The target is a LuxR family transcriptional regulator from Hyphomonas. Its binding site combines helices, a strand and loops, and the binder is a nanobody.

Target sequence: MARTLEPLRQFFRDCRDAVTFRDLRAASASYYETTHVVMASYMHYPPVGARDFDGQIRVGEFGYPEDWRETYLKEQLHLCDPLARRAVNFTRPYFWSESSQLPNLTPEESDYLQRVAAQNLGEGIGIPLFGPAGRNGYAALGFGRRKIPSTDEVLELQAASQMGHLVYCRLLLRELPDGTNLSAREREILRWVARGRTNSQIAEVLHLSRNTVETYIRRCFEKLDVNDRVSAALRGIALGMVD

Starting nanobody: QVQLVESGGGLVQPGGSLRLSCAASGSVSRVYPSGWYRQAPGKQRELVAHIFGNGDLKYADSVKGRFTISRDNAKNTVYLQMNSLKPEDTAVYYCNEQHSKRYGSGRIWSDEYDSWGQGTQVTVSS

All structures and binding outcomes here are computed predictions, not measurements. Numbering runs sequentially along each chain, without an antibody scheme.

At the start, the binder's CDR2 loop covers target V19 and R174, while CDR3 reaches target T20 to R22, Q56, R58 and the surface around L73. Each variant is made from the reference, the best design so far.

## Variant 1: position 52

Benchmarked against the starting design, F to N at position 52 ranks lower for predicted binding. The CDR2 ring of F52 rests against target V19 and R174, and with asparagine the binder cannot be placed reliably. A small polar amide probably cannot replace that broad nonpolar surface. F52 stays.

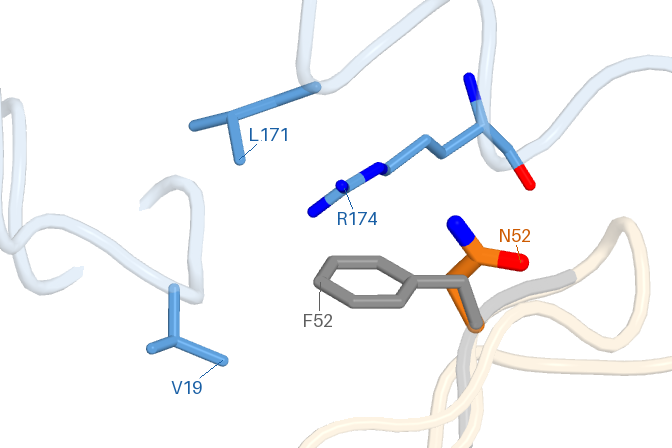
F (gray) to N (orange) at position 52, overlaid on the reference pose, with target V19, L171 and R174 in blue. Here and below, any dashes link polar atoms that lie close in one sampled model; the text goes by what most predictions agree on, which may be fewer bonds.

## Variant 2: positions 52 and 112

Changing F to M at position 52 and E to M at position 112 sharply decreases predicted affinity. No dependable pose emerges. Binder E112, in CDR3, has no stable contact to lose, so suspicion falls on trading the flat ring beside target V19 and R174 for a flexible chain. Neither change is kept.

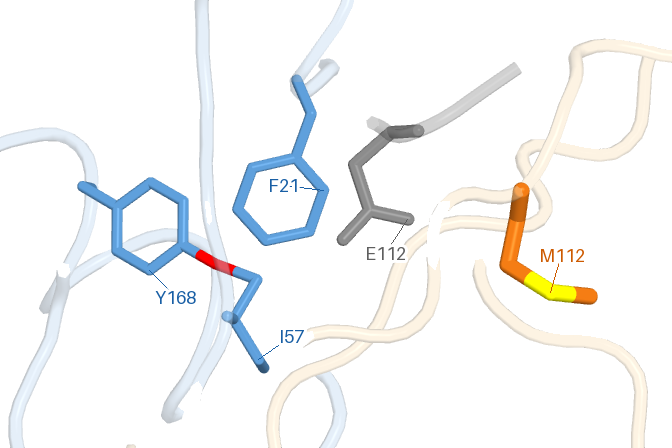
E to M at position 112, overlaid on the reference pose, with target F21, I57 and Y168.

## Variant 3: positions 98 and 110

With Q to E at position 98 and S to L at position 110, predicted binding is improved. In CDR3, E98 keeps glutamine's hydrogen bond to the target F21 backbone and also reaches that of R22, as suits a carboxylate, a good acceptor. Binder S110 only grazes target L73, whereas leucine finds a nonpolar partner in V59.

Elsewhere, binder R102 gains a salt bridge to target D54, and binder R107 loses its backbone bond to target Q56. Either change could be responsible, and both enter the reference.

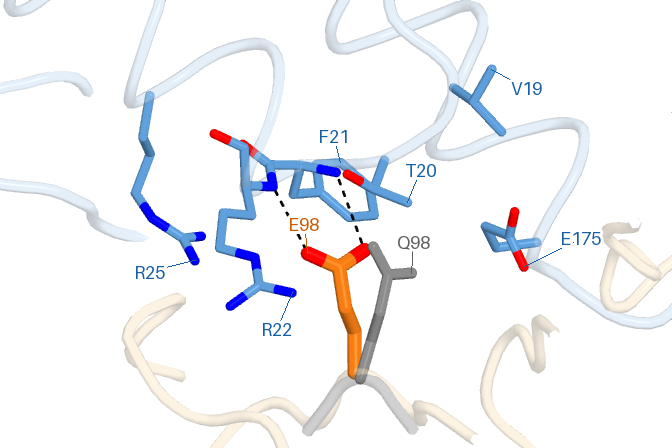
Q to E at position 98, with target T20, F21, R22 and E175.

## Variant 4: positions 52 and 107

This variant carries F to Q at position 52 and R to L at position 107, and is predicted to be much the weaker binder. Its placement is uncertain. In the reference, binder R107 lies against the polar target residues Q56 and Q76, which may suit leucine poorly. Losing the F52 ring is also a plausible cause, and both changes are dropped.

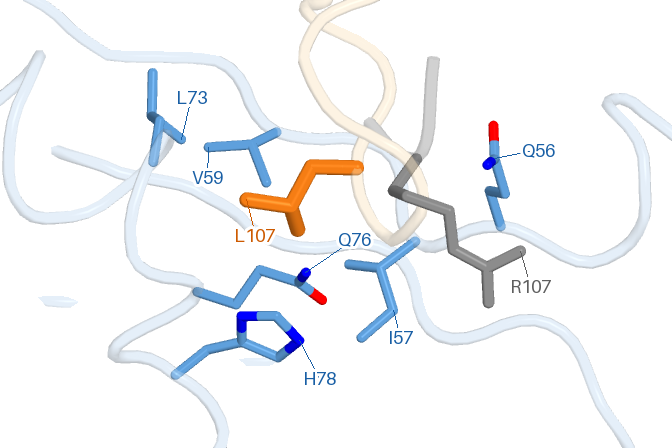
R to L at position 107, with target Q56, I57 and Q76.

## Variant 5: position 114

According to the prediction, D to R at position 114 makes the binder better at holding the target. This CDR3 residue gives up a salt bridge to target R22 for a hydrogen bond involving the backbone, and the pose shifts. Binder framework residue Y37 now hydrogen-bonds to target T20 and D23, and binder H50 meets T20. Meanwhile, binder P33 leaves target E175, and binder E98 loses its T20 contact and F21 backbone bond.

The benefit probably comes from reseating the binder, since charge alone argues against this change. R114 is carried forward.

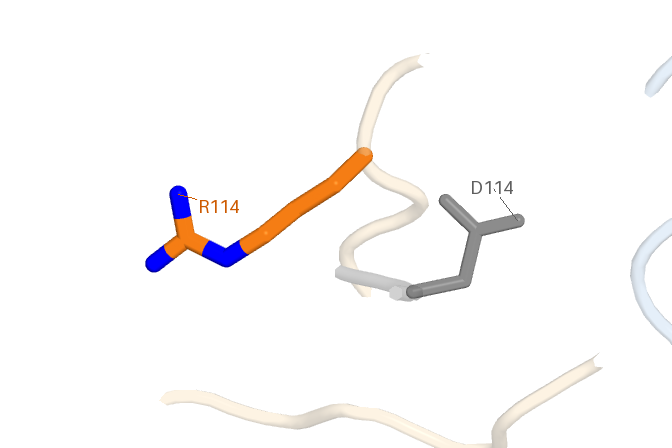
D to R at position 114, with the old binder overlaid on the new pose and no target residue near enough to draw.

## Variant 6: positions 53 and 103

Against the reference, G to H at position 53 with Y to E at position 103 ranks far lower for predicted binding. No reliable pose is found. Binder G53 makes a backbone hydrogen bond to target E175, where a side chain may crowd the fit. Binder Y103 hydrogen-bonds to target E70 and lies across L73 and K74, so glutamate would remove a ring and bring like charges together. The reference stands.

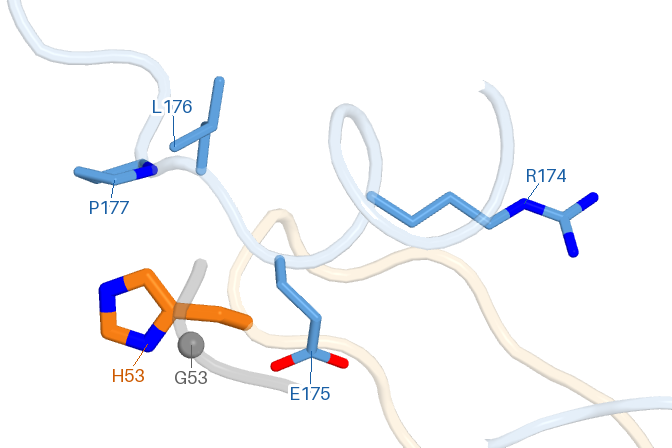
G to H at position 53, with target R174, E175, L176 and P177.

## Variant 7: positions 52 and 54

Changing F to D at position 52 and N to D at position 54 greatly decreases expected affinity. Both original residues lean on target R174, and binder N54 also bonds to it backbone to backbone. Aspartates might seem natural partners for arginine, yet no convincing complex results. Packing probably matters more here than added charge, and neither change is kept.

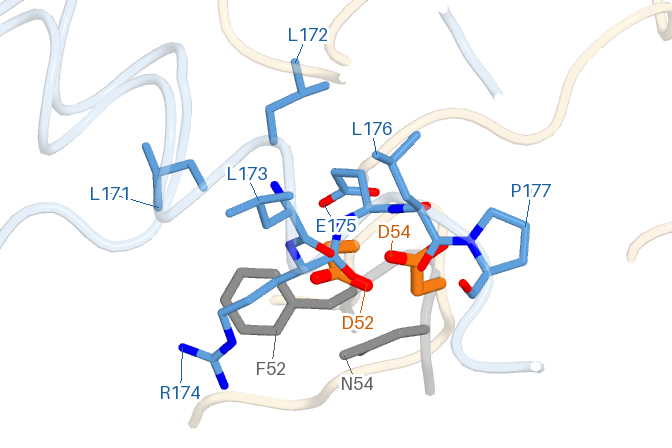
F to D at position 52 and N to D at position 54, overlaid on the reference pose, with target L171 through P177.

## Variant 8: positions 97 and 113

With E to Y at position 97 and Y to F at position 113, modelled binding improves. In CDR3, E97's salt bridge to target R22 gives way to a glancing touch from tyrosine. Binder F113 keeps a ring against target F21 and R22 but no longer reaches R25, and binder W109 stops packing against target R58. These losses do not explain the gain. Both changes join the reference.

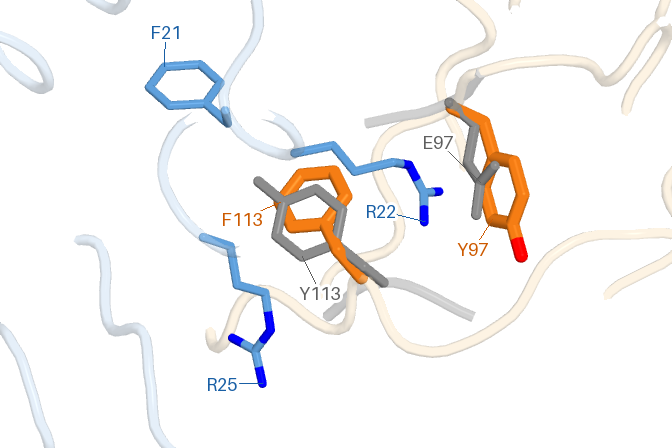
E to Y at position 97 and Y to F at position 113, with target F21, R22 and R25.

## Variant 9: positions 110 and 115

Built with L to I at position 110 and S to I at position 115, this variant is predicted to bind far more weakly. Binder L110 spans target V59, R69 and L73, while isoleucine, which branches nearer the backbone, reaches only L73. Binder position 115 goes from no lasting contact to brushing target R22, and binder Y103 loses its packing against target E70. A poorer fit at 110 is plausible, though not isolated. The reference is unchanged.

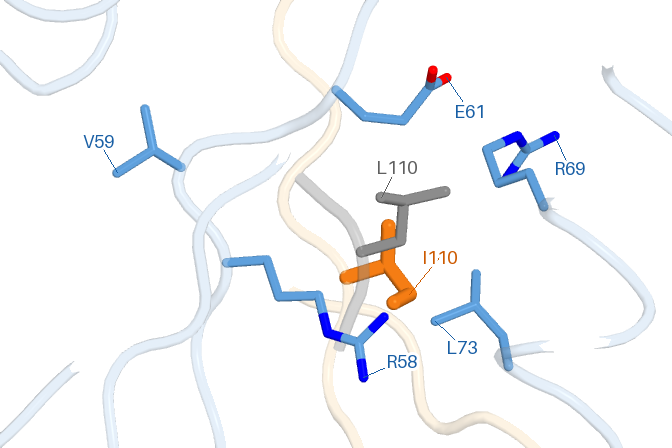
L to I at position 110, with target V59, R69 and L73.

## Variant 10: positions 96 and 97

According to the prediction, N to S at position 96 with Y to F at position 97 makes the binder much worse at holding the target. Binder N96 hydrogen-bonds to target R22, a contact the shorter serine loses, while either ring at 97 only skims R22. The lost bond is the likelier cause, despite a new one between binder H50 and target E175. N96 and Y97 stay.

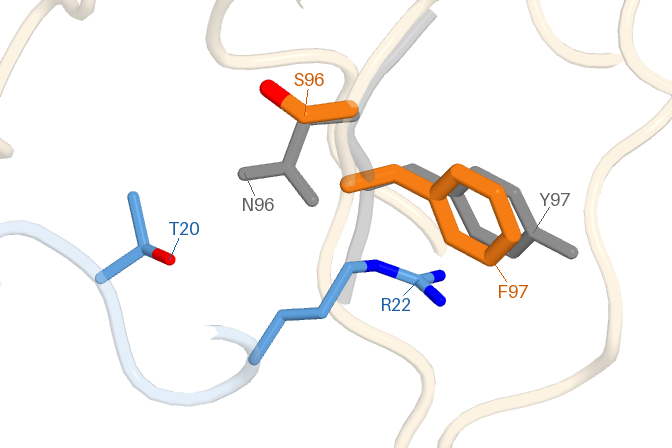
N to S at position 96 and Y to F at position 97, with target T20 and R22.

## Variant 11: positions 54 and 107

Compared with the reference, N to I at position 54 plus R to A at position 107 ranks far lower for computed binding. Binder N54 and R107 pair their backbones with target R174 and I57 respectively, but the variant has no trustworthy pose. Side chains influence backbone shape, so branched isoleucine may distort CDR2, though alanine could contribute too. Both are discarded.

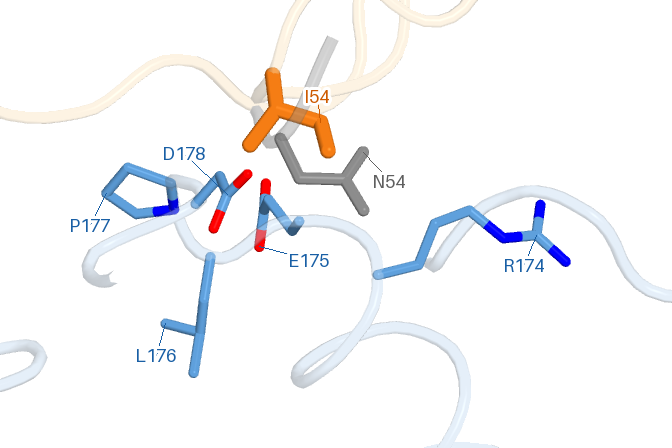
N to I at position 54, with target R174 through D178.

## Variant 12: positions 52 and 101

Changing F to G at position 52 and K to R at position 101 steeply lowers predicted affinity. The pose is unresolved. Arginine could in principle preserve binder K101's salt bridge to target E70, whereas glycine leaves no side chain against target R174. This again points toward F52, and the reference holds.

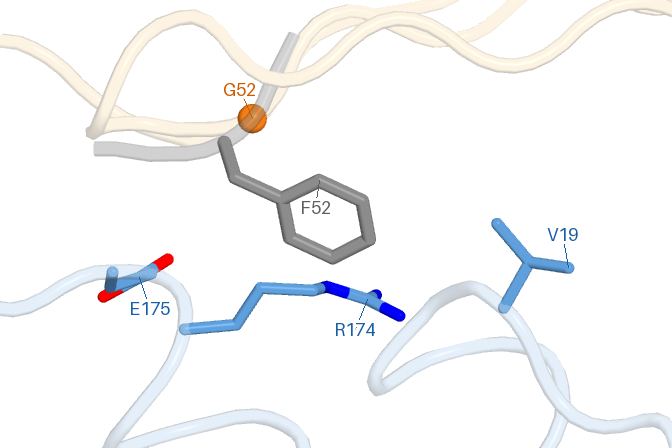
F to G at position 52, with target V19, R174 and E175.

## Variant 13: positions 53 and 103

With G to I at position 53 and Y to R at position 103, predicted binding is severely impaired. Binder I53 touches target E175, but positions 53 and 54 lose their backbone pairing with target R174. Binder R103 takes over K101's salt bridge to target E70, while tyrosine's packing along that helix disappears. Either loss could outweigh the new contacts, and neither change is kept.

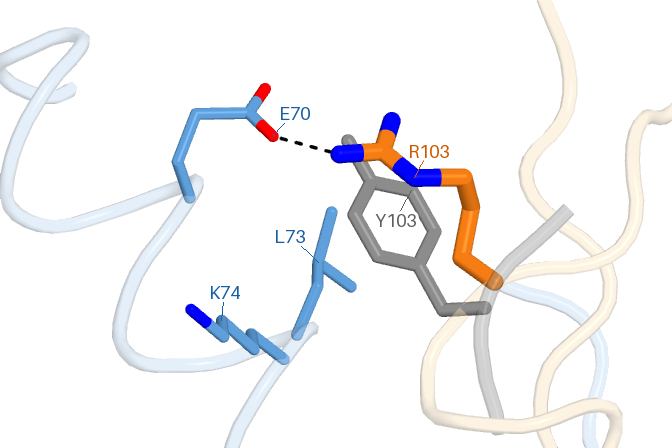
Y to R at position 103, with target E70, L73 and K74.

## Variant 14: positions 107 and 110

This variant carries R to T at position 107 and L to Y at position 110, and is predicted to bind about as strongly as the reference. Binder T107 keeps the backbone pairing with target I57 and hydrogen-bonds to Q76. Binder Y110 preserves leucine's packing and adds hydrogen bonds to target E61 and R69. Binder K101, however, loses its salt bridge to target E70, perhaps offsetting these gains. The reference is retained.

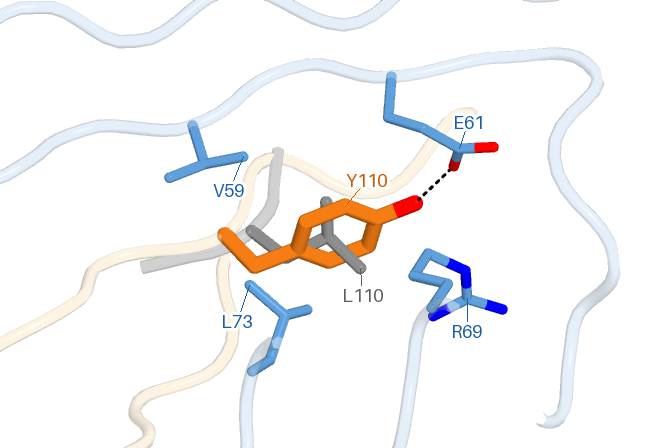
L to Y at position 110, with target V59, E61, R69 and L73.

## What the predictions favor

The best design is variant 8, which carries Y97, E98, L110, F113 and R114 and is predicted to bind far better than the start.

Final sequence: QVQLVESGGGLVQPGGSLRLSCAASGSVSRVYPSGWYRQAPGKQRELVAHIFGNGDLKYADSVKGRFTISRDNAKNTVYLQMNSLKPEDTAVYYCNYEHSKRYGSGRIWLDEFRSWGQGTQVTVSS

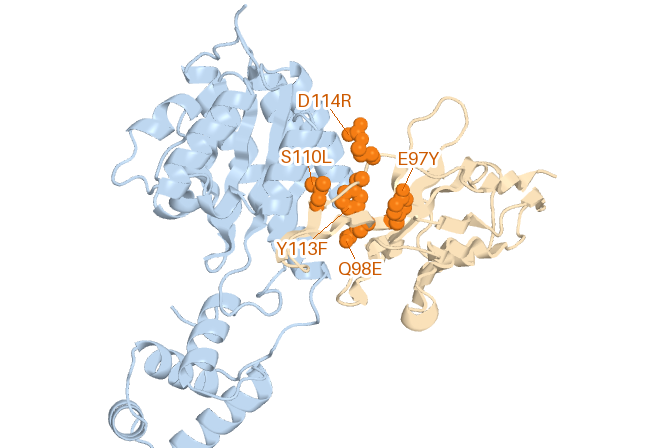
The final complex, with the target pale blue, the binder pale orange and side chains that differ from the start as orange spheres.

At target R174, the predictions favor a CDR2 with aromatic F52, backbone pairing through G53 and N54, and a salt bridge from D56. Every variant that replaces residue 52, 53 or 54 fares worse, though usually alongside another change.

In CDR3, the backbones of residues 107, 109 and 111 pair with the target strand at I57 and V59. Position 110 appears to need a side chain spanning target V59, R69 and L73, as leucine or tyrosine does, while the helix around target E70 suits binder Y103. Around target R22, the favored binder offers hydrogen bonds from Y37 and N96 and aromatic packing from F113 and W116.

The predictions argue against bulk at binder position 53, charge in place of the rings at 52 and 103, isoleucine at 110 and a shorter side chain at 96. Preserving packing and backbone pairing appears more useful against this target than adding salt bridges.